Substitutions in a minibinder against galactitol-specific phosphotransferase enzyme IIB

The binder covered a mixed surface on the galactitol-specific phosphotransferase enzyme IIB component. Part of it was largely nonpolar, with valine and leucine side chains on helices and a phenylalanine on a loop. The rest consisted mainly of loops carrying serines, threonines and a lysine.

Target sequence: MNKKIIFACTSGIATSAVATEKVVQYCKSQGINVDPIQSNIGTIGKQDGMADLIIVTSAVKTELTTPVLNGLPLLTGFGEEELLEKIVAILKK

Starting binder sequence: SNFDEEVLIDLALKTARIIAEEKDPEVRQLLVNQLKLVVLALAKRIIKKKDREVLPLFAKAVDEVERDLRKVGLPGAIDFVKRTYNKAKKEVNN

Predicted complex (target, then binder):
Amino acid sequence: MNKKIIFACTSGIATSAVATEKVVQYCKSQGINVDPIQSNIGTIGKQDGMADLIIVTSAVKTELTTPVLNGLPLLTGFGEEELLEKIVAILKK
Amino acid sequence: SNFDEEVLIDLALKTARIIAEEKDPEVRQLLVNQLKLVVLALAKRIIKKKDREVLPLFAKAVDEVERDLRKVGLPGAIDFVKRTYNKAKKEVNN
Repeated sequence: MNKKIIFACTSGIATSAVATEKVVQYCKSQGINVDPIQSNIGTIGKQDGMADLIIVTSAVKTELTTPVLNGLPLLTGFGEEELLEKIVAILKK
Repeated sequence: SNFDEEVLIDLALKTARIIAEEKDPEVRQLLVNQLKLVVLALAKRIIKKKDREVLPLFAKAVDEVERDLRKVGLPGAIDFVKRTYNKAKKEVNN
């Protein structure tokens, strides 16, 4: 399965790369190939419907139809495994 | 090795700056909650690694975060950040 995930980061490229790598590798271990798309918080409203999931690394309010998850656990480690499982569950639906 | 700590320091600094500019109290509170989690994760990693070399960078970040949080009057958040730094400093030096 090939899925598209938009990573919308408020930090530098290194922060986005860390989150991206963790998600891509975990999804691959679960049989899901992820095509990661780098973006920023200011543009995600225009990207609704373009991906299977949007991952943000900052607290935001959003009214998109595309599922949006907060990826902070990927950076802090707090709740990381639970988030990765939730990502896979969303992508398999 | 210091990559994760530097990422978390950068995120704390940027989160505090965004808090200082945010006018919606509900969004600001969500950002304050994020800042607390970032600072806790940073402290936890510093303690686990006994990383004395990063403590001055963390101290400098605490000063910068305090300046931004004072712009919007968040003494509870400032106290939290300072206590978390002090705990990390104490634990690393034990």

The 94-residue minibinder met this surface with its first two helices and the loop between them. Nothing was measured at the bench, and all structures and outcomes here are computed predictions.

Design 1 was L8Y, and predicted affinity went down sharply. The binder's Leu8, in helix 1, had only grazed target Leu75 and Thr76. The variant could not be placed reliably on the target, perhaps because the tyrosine ring needed more room.

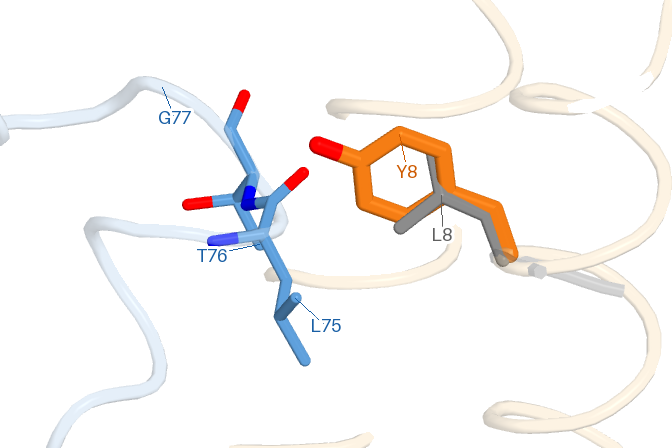
L8Y laid onto the earlier pose, with the old side chain gray, the new one orange, and target Leu75, Thr76 and Gly77 blue. Each close-up shows one of several predicted models, with close polar atoms joined by dashes; only those that persist from model to model count as bonds in the text.

Under L37N, design 2, modelled affinity moved far downward. Leu37, in binder helix 2, had rested against target Leu72 and Phe78, and with asparagine no dependable pose emerged. A polar amide was probably a poor partner for those nonpolar side chains.

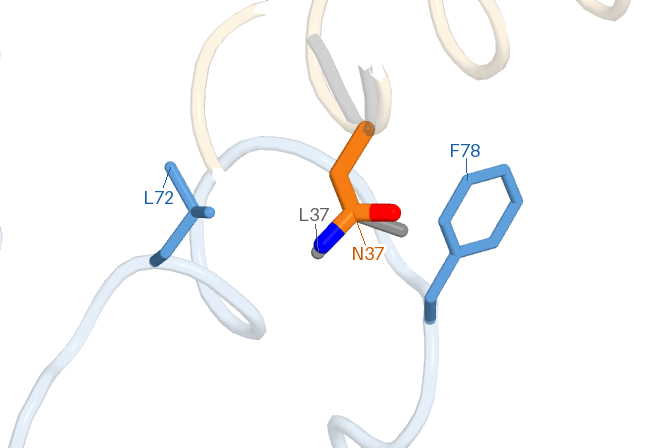
L37N laid onto the earlier pose, beside target Leu72 and Phe78.

Design 3 carried L37F/R45P, and its computed affinity decreased greatly. Besides enlarging the side chain facing target Leu72 and Phe78, it removed the binder's Arg45, which had hydrogen bonded to the backbone of target Leu75 and Thr76. The binding mode became uncertain. Crowding, the missing bonds or proline strain in helix 2 could each have contributed.

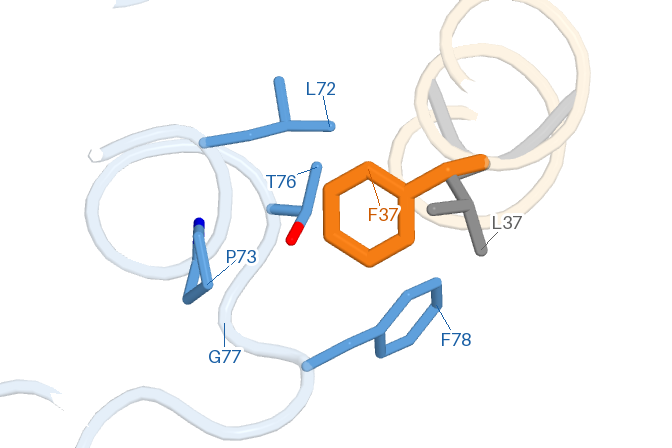
L37F laid onto the earlier pose, near target Leu72, Thr76 and Phe78.

For design 4, D24Y, predicted affinity fell steeply. Asp24, in the binder's loop, had formed a salt bridge with target Lys61. Neutral tyrosine cannot supply that charge pairing, which may explain why the complex was no longer modelled with confidence.

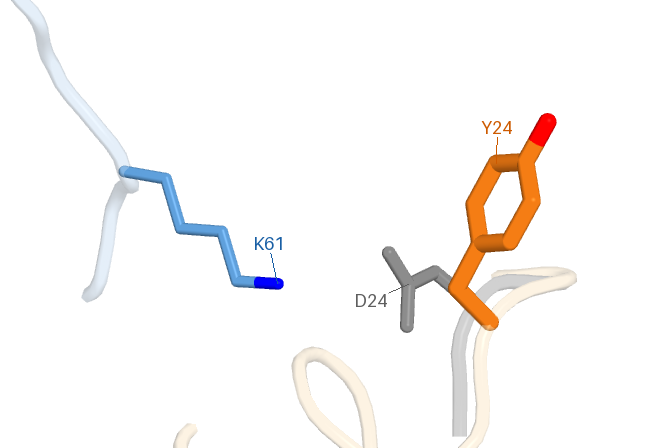
D24Y laid onto the earlier pose, next to target Lys61.

With L8W/Q34N, design 5, expected affinity moved far lower. Gln34, in binder helix 2, had hydrogen bonded to the backbone of target Ala59 and leaned on target Leu72. Asparagine has less reach, and tryptophan added bulk near target Leu75, but the pose was unreliable and the two effects could not be separated.

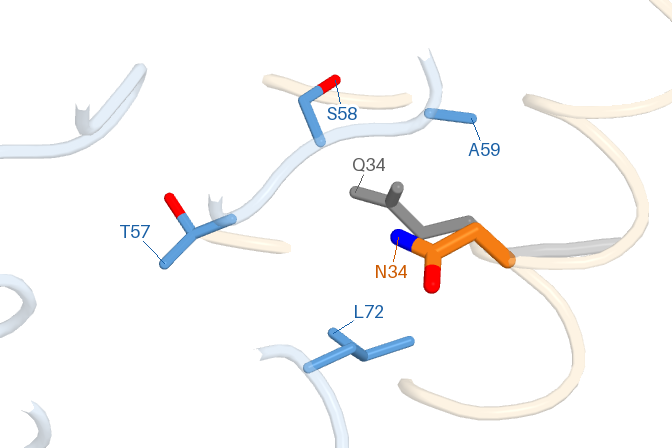
Q34N laid onto the earlier pose, among target Thr57, Ser58, Ala59 and Leu72.

Design 6 was L8V/D10E, whose predicted affinity decreased greatly. In helix 1, the binder's Leu8 had brushed target Leu75 and Thr76, and its Asp10 had brushed target Ser11. Such light contacts did not explain why two conservative substitutions left no convincing pose.

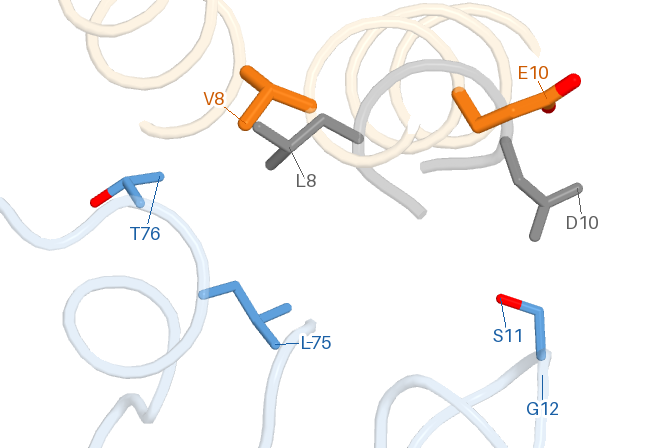
L8V/D10E with target Ser11, Gly12, Leu75 and Thr76.

Computed affinity for design 7, K14L, went down. Lys14, in binder helix 1, had lain against target Ser11, and the leucine variant's placement was uncertain. A purely hydrocarbon side chain probably suited this hydroxyl-bearing loop poorly.

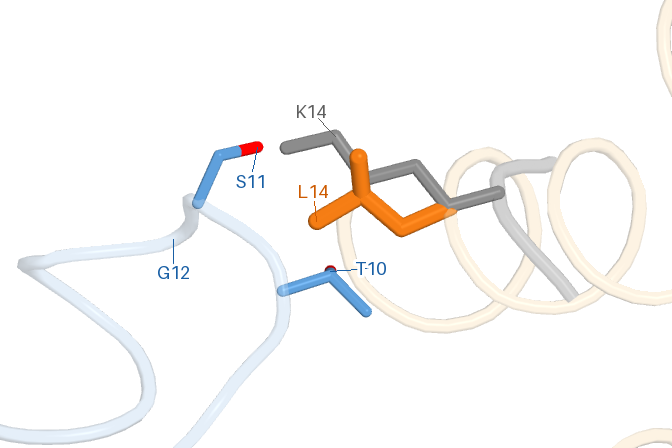
K14L beside target Thr10, Ser11 and Gly12.

Under K14E, design 8, modelled affinity moved far upward. Where lysine had contacted only target Ser11, glutamate also reached Thr10, and the binder's Val7 gained contact with target Ala14. A carboxylate can accept hydrogen bonds from such a loop, although none appeared from Glu14 in this model. This design replaced the start as the running best.

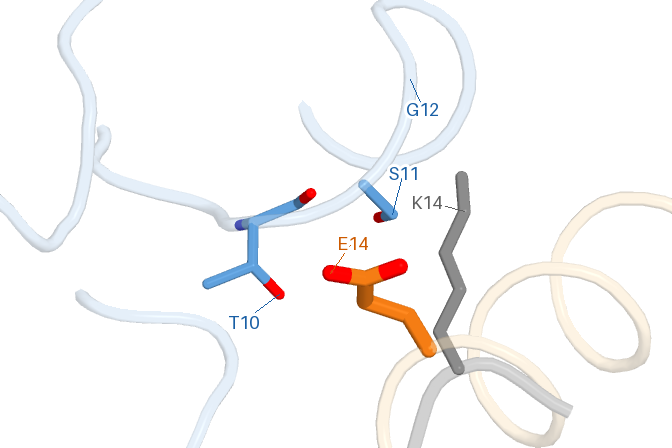
K14E beside target Thr10, Ser11 and Gly12.

Design 9 applied E14I to that running best, and predicted affinity decreased. Isoleucine kept the contact with target Ser11 but lost Thr10, and the binder's Val7 came away from target Ala14. Like the leucine result, this suggested a preference for polarity here, and Glu14 stayed.

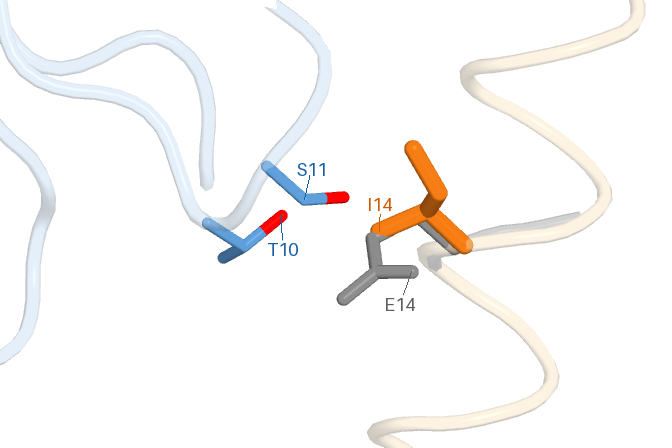
E14I with target Thr10 and Ser11.

Expected affinity for design 10, I18Q/L31A, went up. In binder helix 1, Ile18 had sat against target Thr10, whereas Gln18 hydrogen bonded to the backbone of target Ala59. In helix 2, trimming Leu31 to alanine gave up most of its contact with that same target residue, possibly making room for the glutamine. The binder's Glu14 now hydrogen bonded to target Thr10 and to both the side chain and backbone of Ser11, while binder Gln34 lost its bond to Ala59. Neither substitution could be credited alone, and both were carried forward.

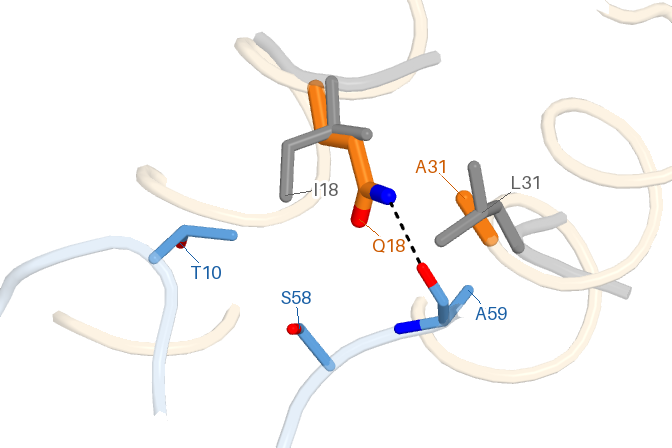
I18Q/L31A with target Thr10, Ser58 and Ala59.

With D4M, design 11, computed affinity moved upward. Asp4, early in binder helix 1, had made no lasting contact, but methionine settled against target Val18 and Leu75. Its flexible, nonpolar side chain likely covered a patch that a short, charged one could not. D4M joined the running best.

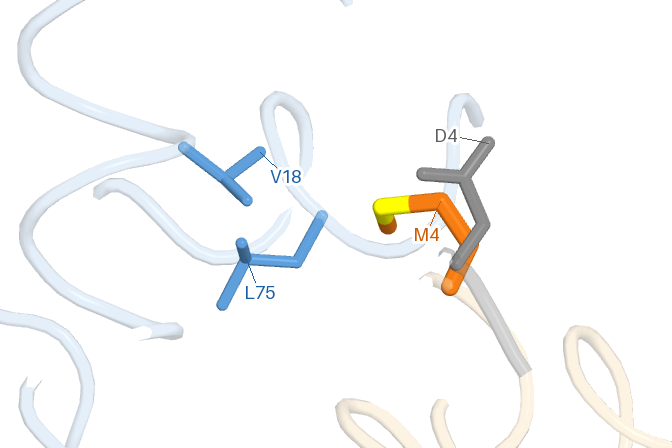
D4M with target Val18 and Leu75.

Design 12 was E14T/E26Q, and its predicted affinity was roughly maintained. The binder's Thr14 still touched target Thr10 and Ser11, without glutamate's hydrogen bonds. In helix 2, Gln26 gave up the salt bridge to target Lys61, and elsewhere binder Leu8 lost its packing against target Leu75. The contacts did not explain why these losses cost so little. The running best was unchanged.

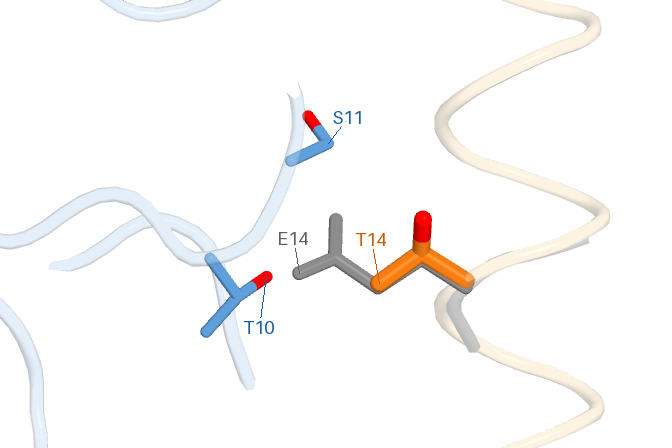
E14T with target Thr10 and Ser11.

Modelled affinity for design 13, V7I/L40P, dropped. In binder helix 1, Ile7 pressed against target Ala14, which valine had only skimmed. In helix 2, Pro40 lost leucine's contact with target Phe78, although binder Val38 gained one with target Leu72. Uncovering the ring and straining the helix plausibly outweighed the gains, but neither substitution was tested alone.

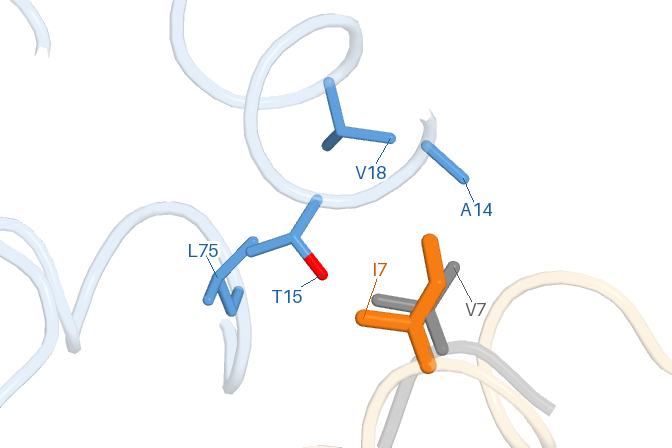
V7I near target Ala14, Thr15, Val18 and Leu75.

Under A41L/K44T, design 14, predicted affinity moved steeply downward. In binder helix 2, Leu41 met target Thr76 and Phe78 as alanine had, while Thr44 lost lysine's faint contact with Phe78. The binder's Met4, Leu8 and Leu40 also lost their packing against target Val18, Leu75 and Phe78, respectively. The larger residue at position 41 may have propped the surfaces apart.

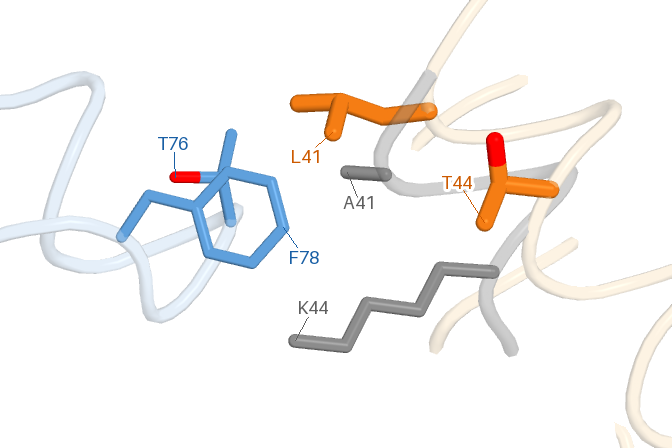
A41L/K44T with target Thr76 and Phe78.

Design 15 carried L37P/L40P, and its computed affinity decreased greatly. The binder's Pro37 still reached target Leu72 and Phe78, and its Gln34 regained the bond to the backbone of target Ala59, but Pro40 lost hold of Phe78. Proline lacks the backbone hydrogen a helix uses, so the pair probably destabilized helix 2.

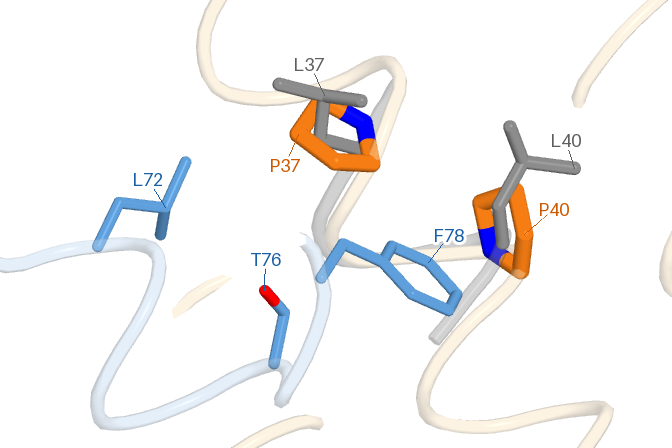
L37P/L40P with target Leu72, Thr76 and Phe78.

Expected affinity for design 16, F3S/A41V, went down sharply. Phe3, in binder helix 1, had covered target Ala14 and Val18, and serine held neither. Binder Val41 kept alanine's contacts with target Thr76 and Phe78. Elsewhere the binder's Glu14 traded its bond to the side chain of target Ser11 for one to Thr15, its Leu37 left target Leu72, and its Val7 reached target Val18. Both the missing ring and the added bulk could have driven this rearrangement.

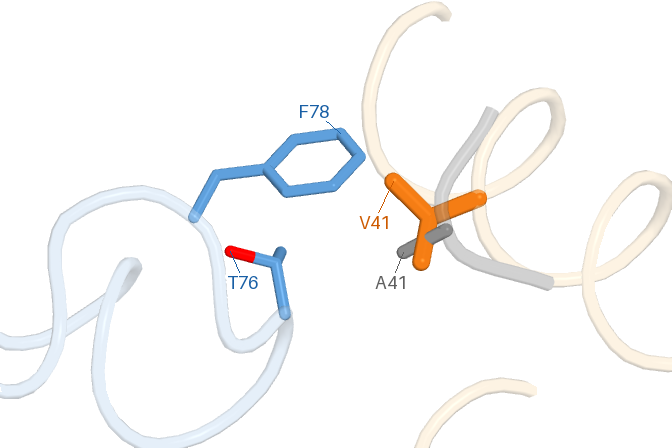
A41V with target Thr76 and Phe78.

With L30I, design 17, predicted affinity hardly moved. Leu30, in binder helix 2, had lightly touched target Ala59 and Val60, and isoleucine fitted more closely against Ala59. Exchanging similar nonpolar side chains apparently added little, and the substitution was not kept.

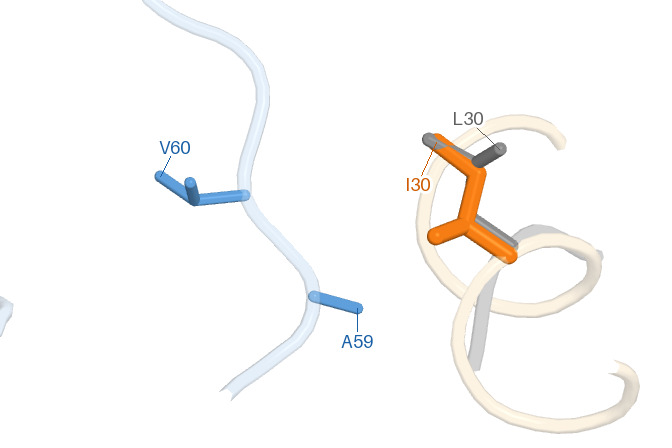
L30I with target Ala59 and Val60.

The best overall was design 11, carrying D4M/K14E/I18Q/L31A. Its interface was modelled with confidence, and its predicted affinity was far above that of the start.

Final binder sequence: SNFMEEVLIDLALETARQIAEEKDPEVRQLAVNQLKLVVLALAKRIIKKKDREVLPLFAKAVDEVERDLRKVGLPGAIDFVKRTYNKAKKEVNN

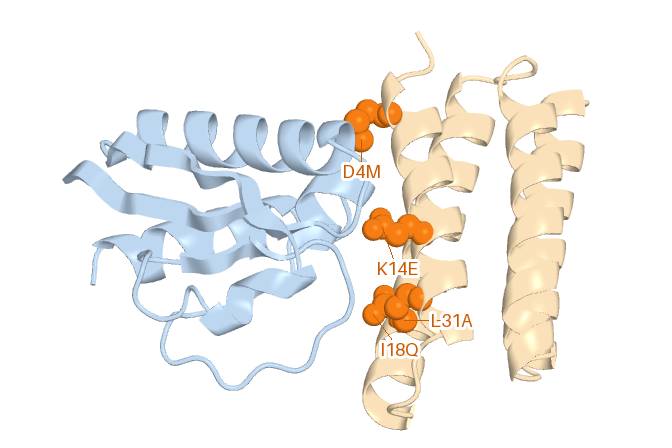
The whole final complex, with the target pale blue, the binder pale orange, and side chains that differ from the start as orange spheres.

Taken together, the predictions favored a binder that matched each part of the target's surface. The nonpolar region around target Val18, Leu72, Leu75 and Phe78 was best served by binder Phe3, Met4, Leu8, Leu37 and Leu40, with a small alanine at position 41. The target's loops favored polar partners: glutamate at binder position 14 for Thr10 and Ser11, glutamine at 18 together with alanine at 31 for the Ala59 backbone, and aspartate at 24 for Lys61. The binder's Gln34 ended up bonded to the backbone of target Thr57, while its Glu26 salt bridge seemed dispensable in a design that also tolerated Thr14.

The predictions disfavored tyrosine at binder positions 8 and 24, leucine or isoleucine at 14, and asparagine at 37. On the less direct evidence of paired substitutions, they also argued against proline in helix 2, extra bulk at 41 and loss of the ring at 3.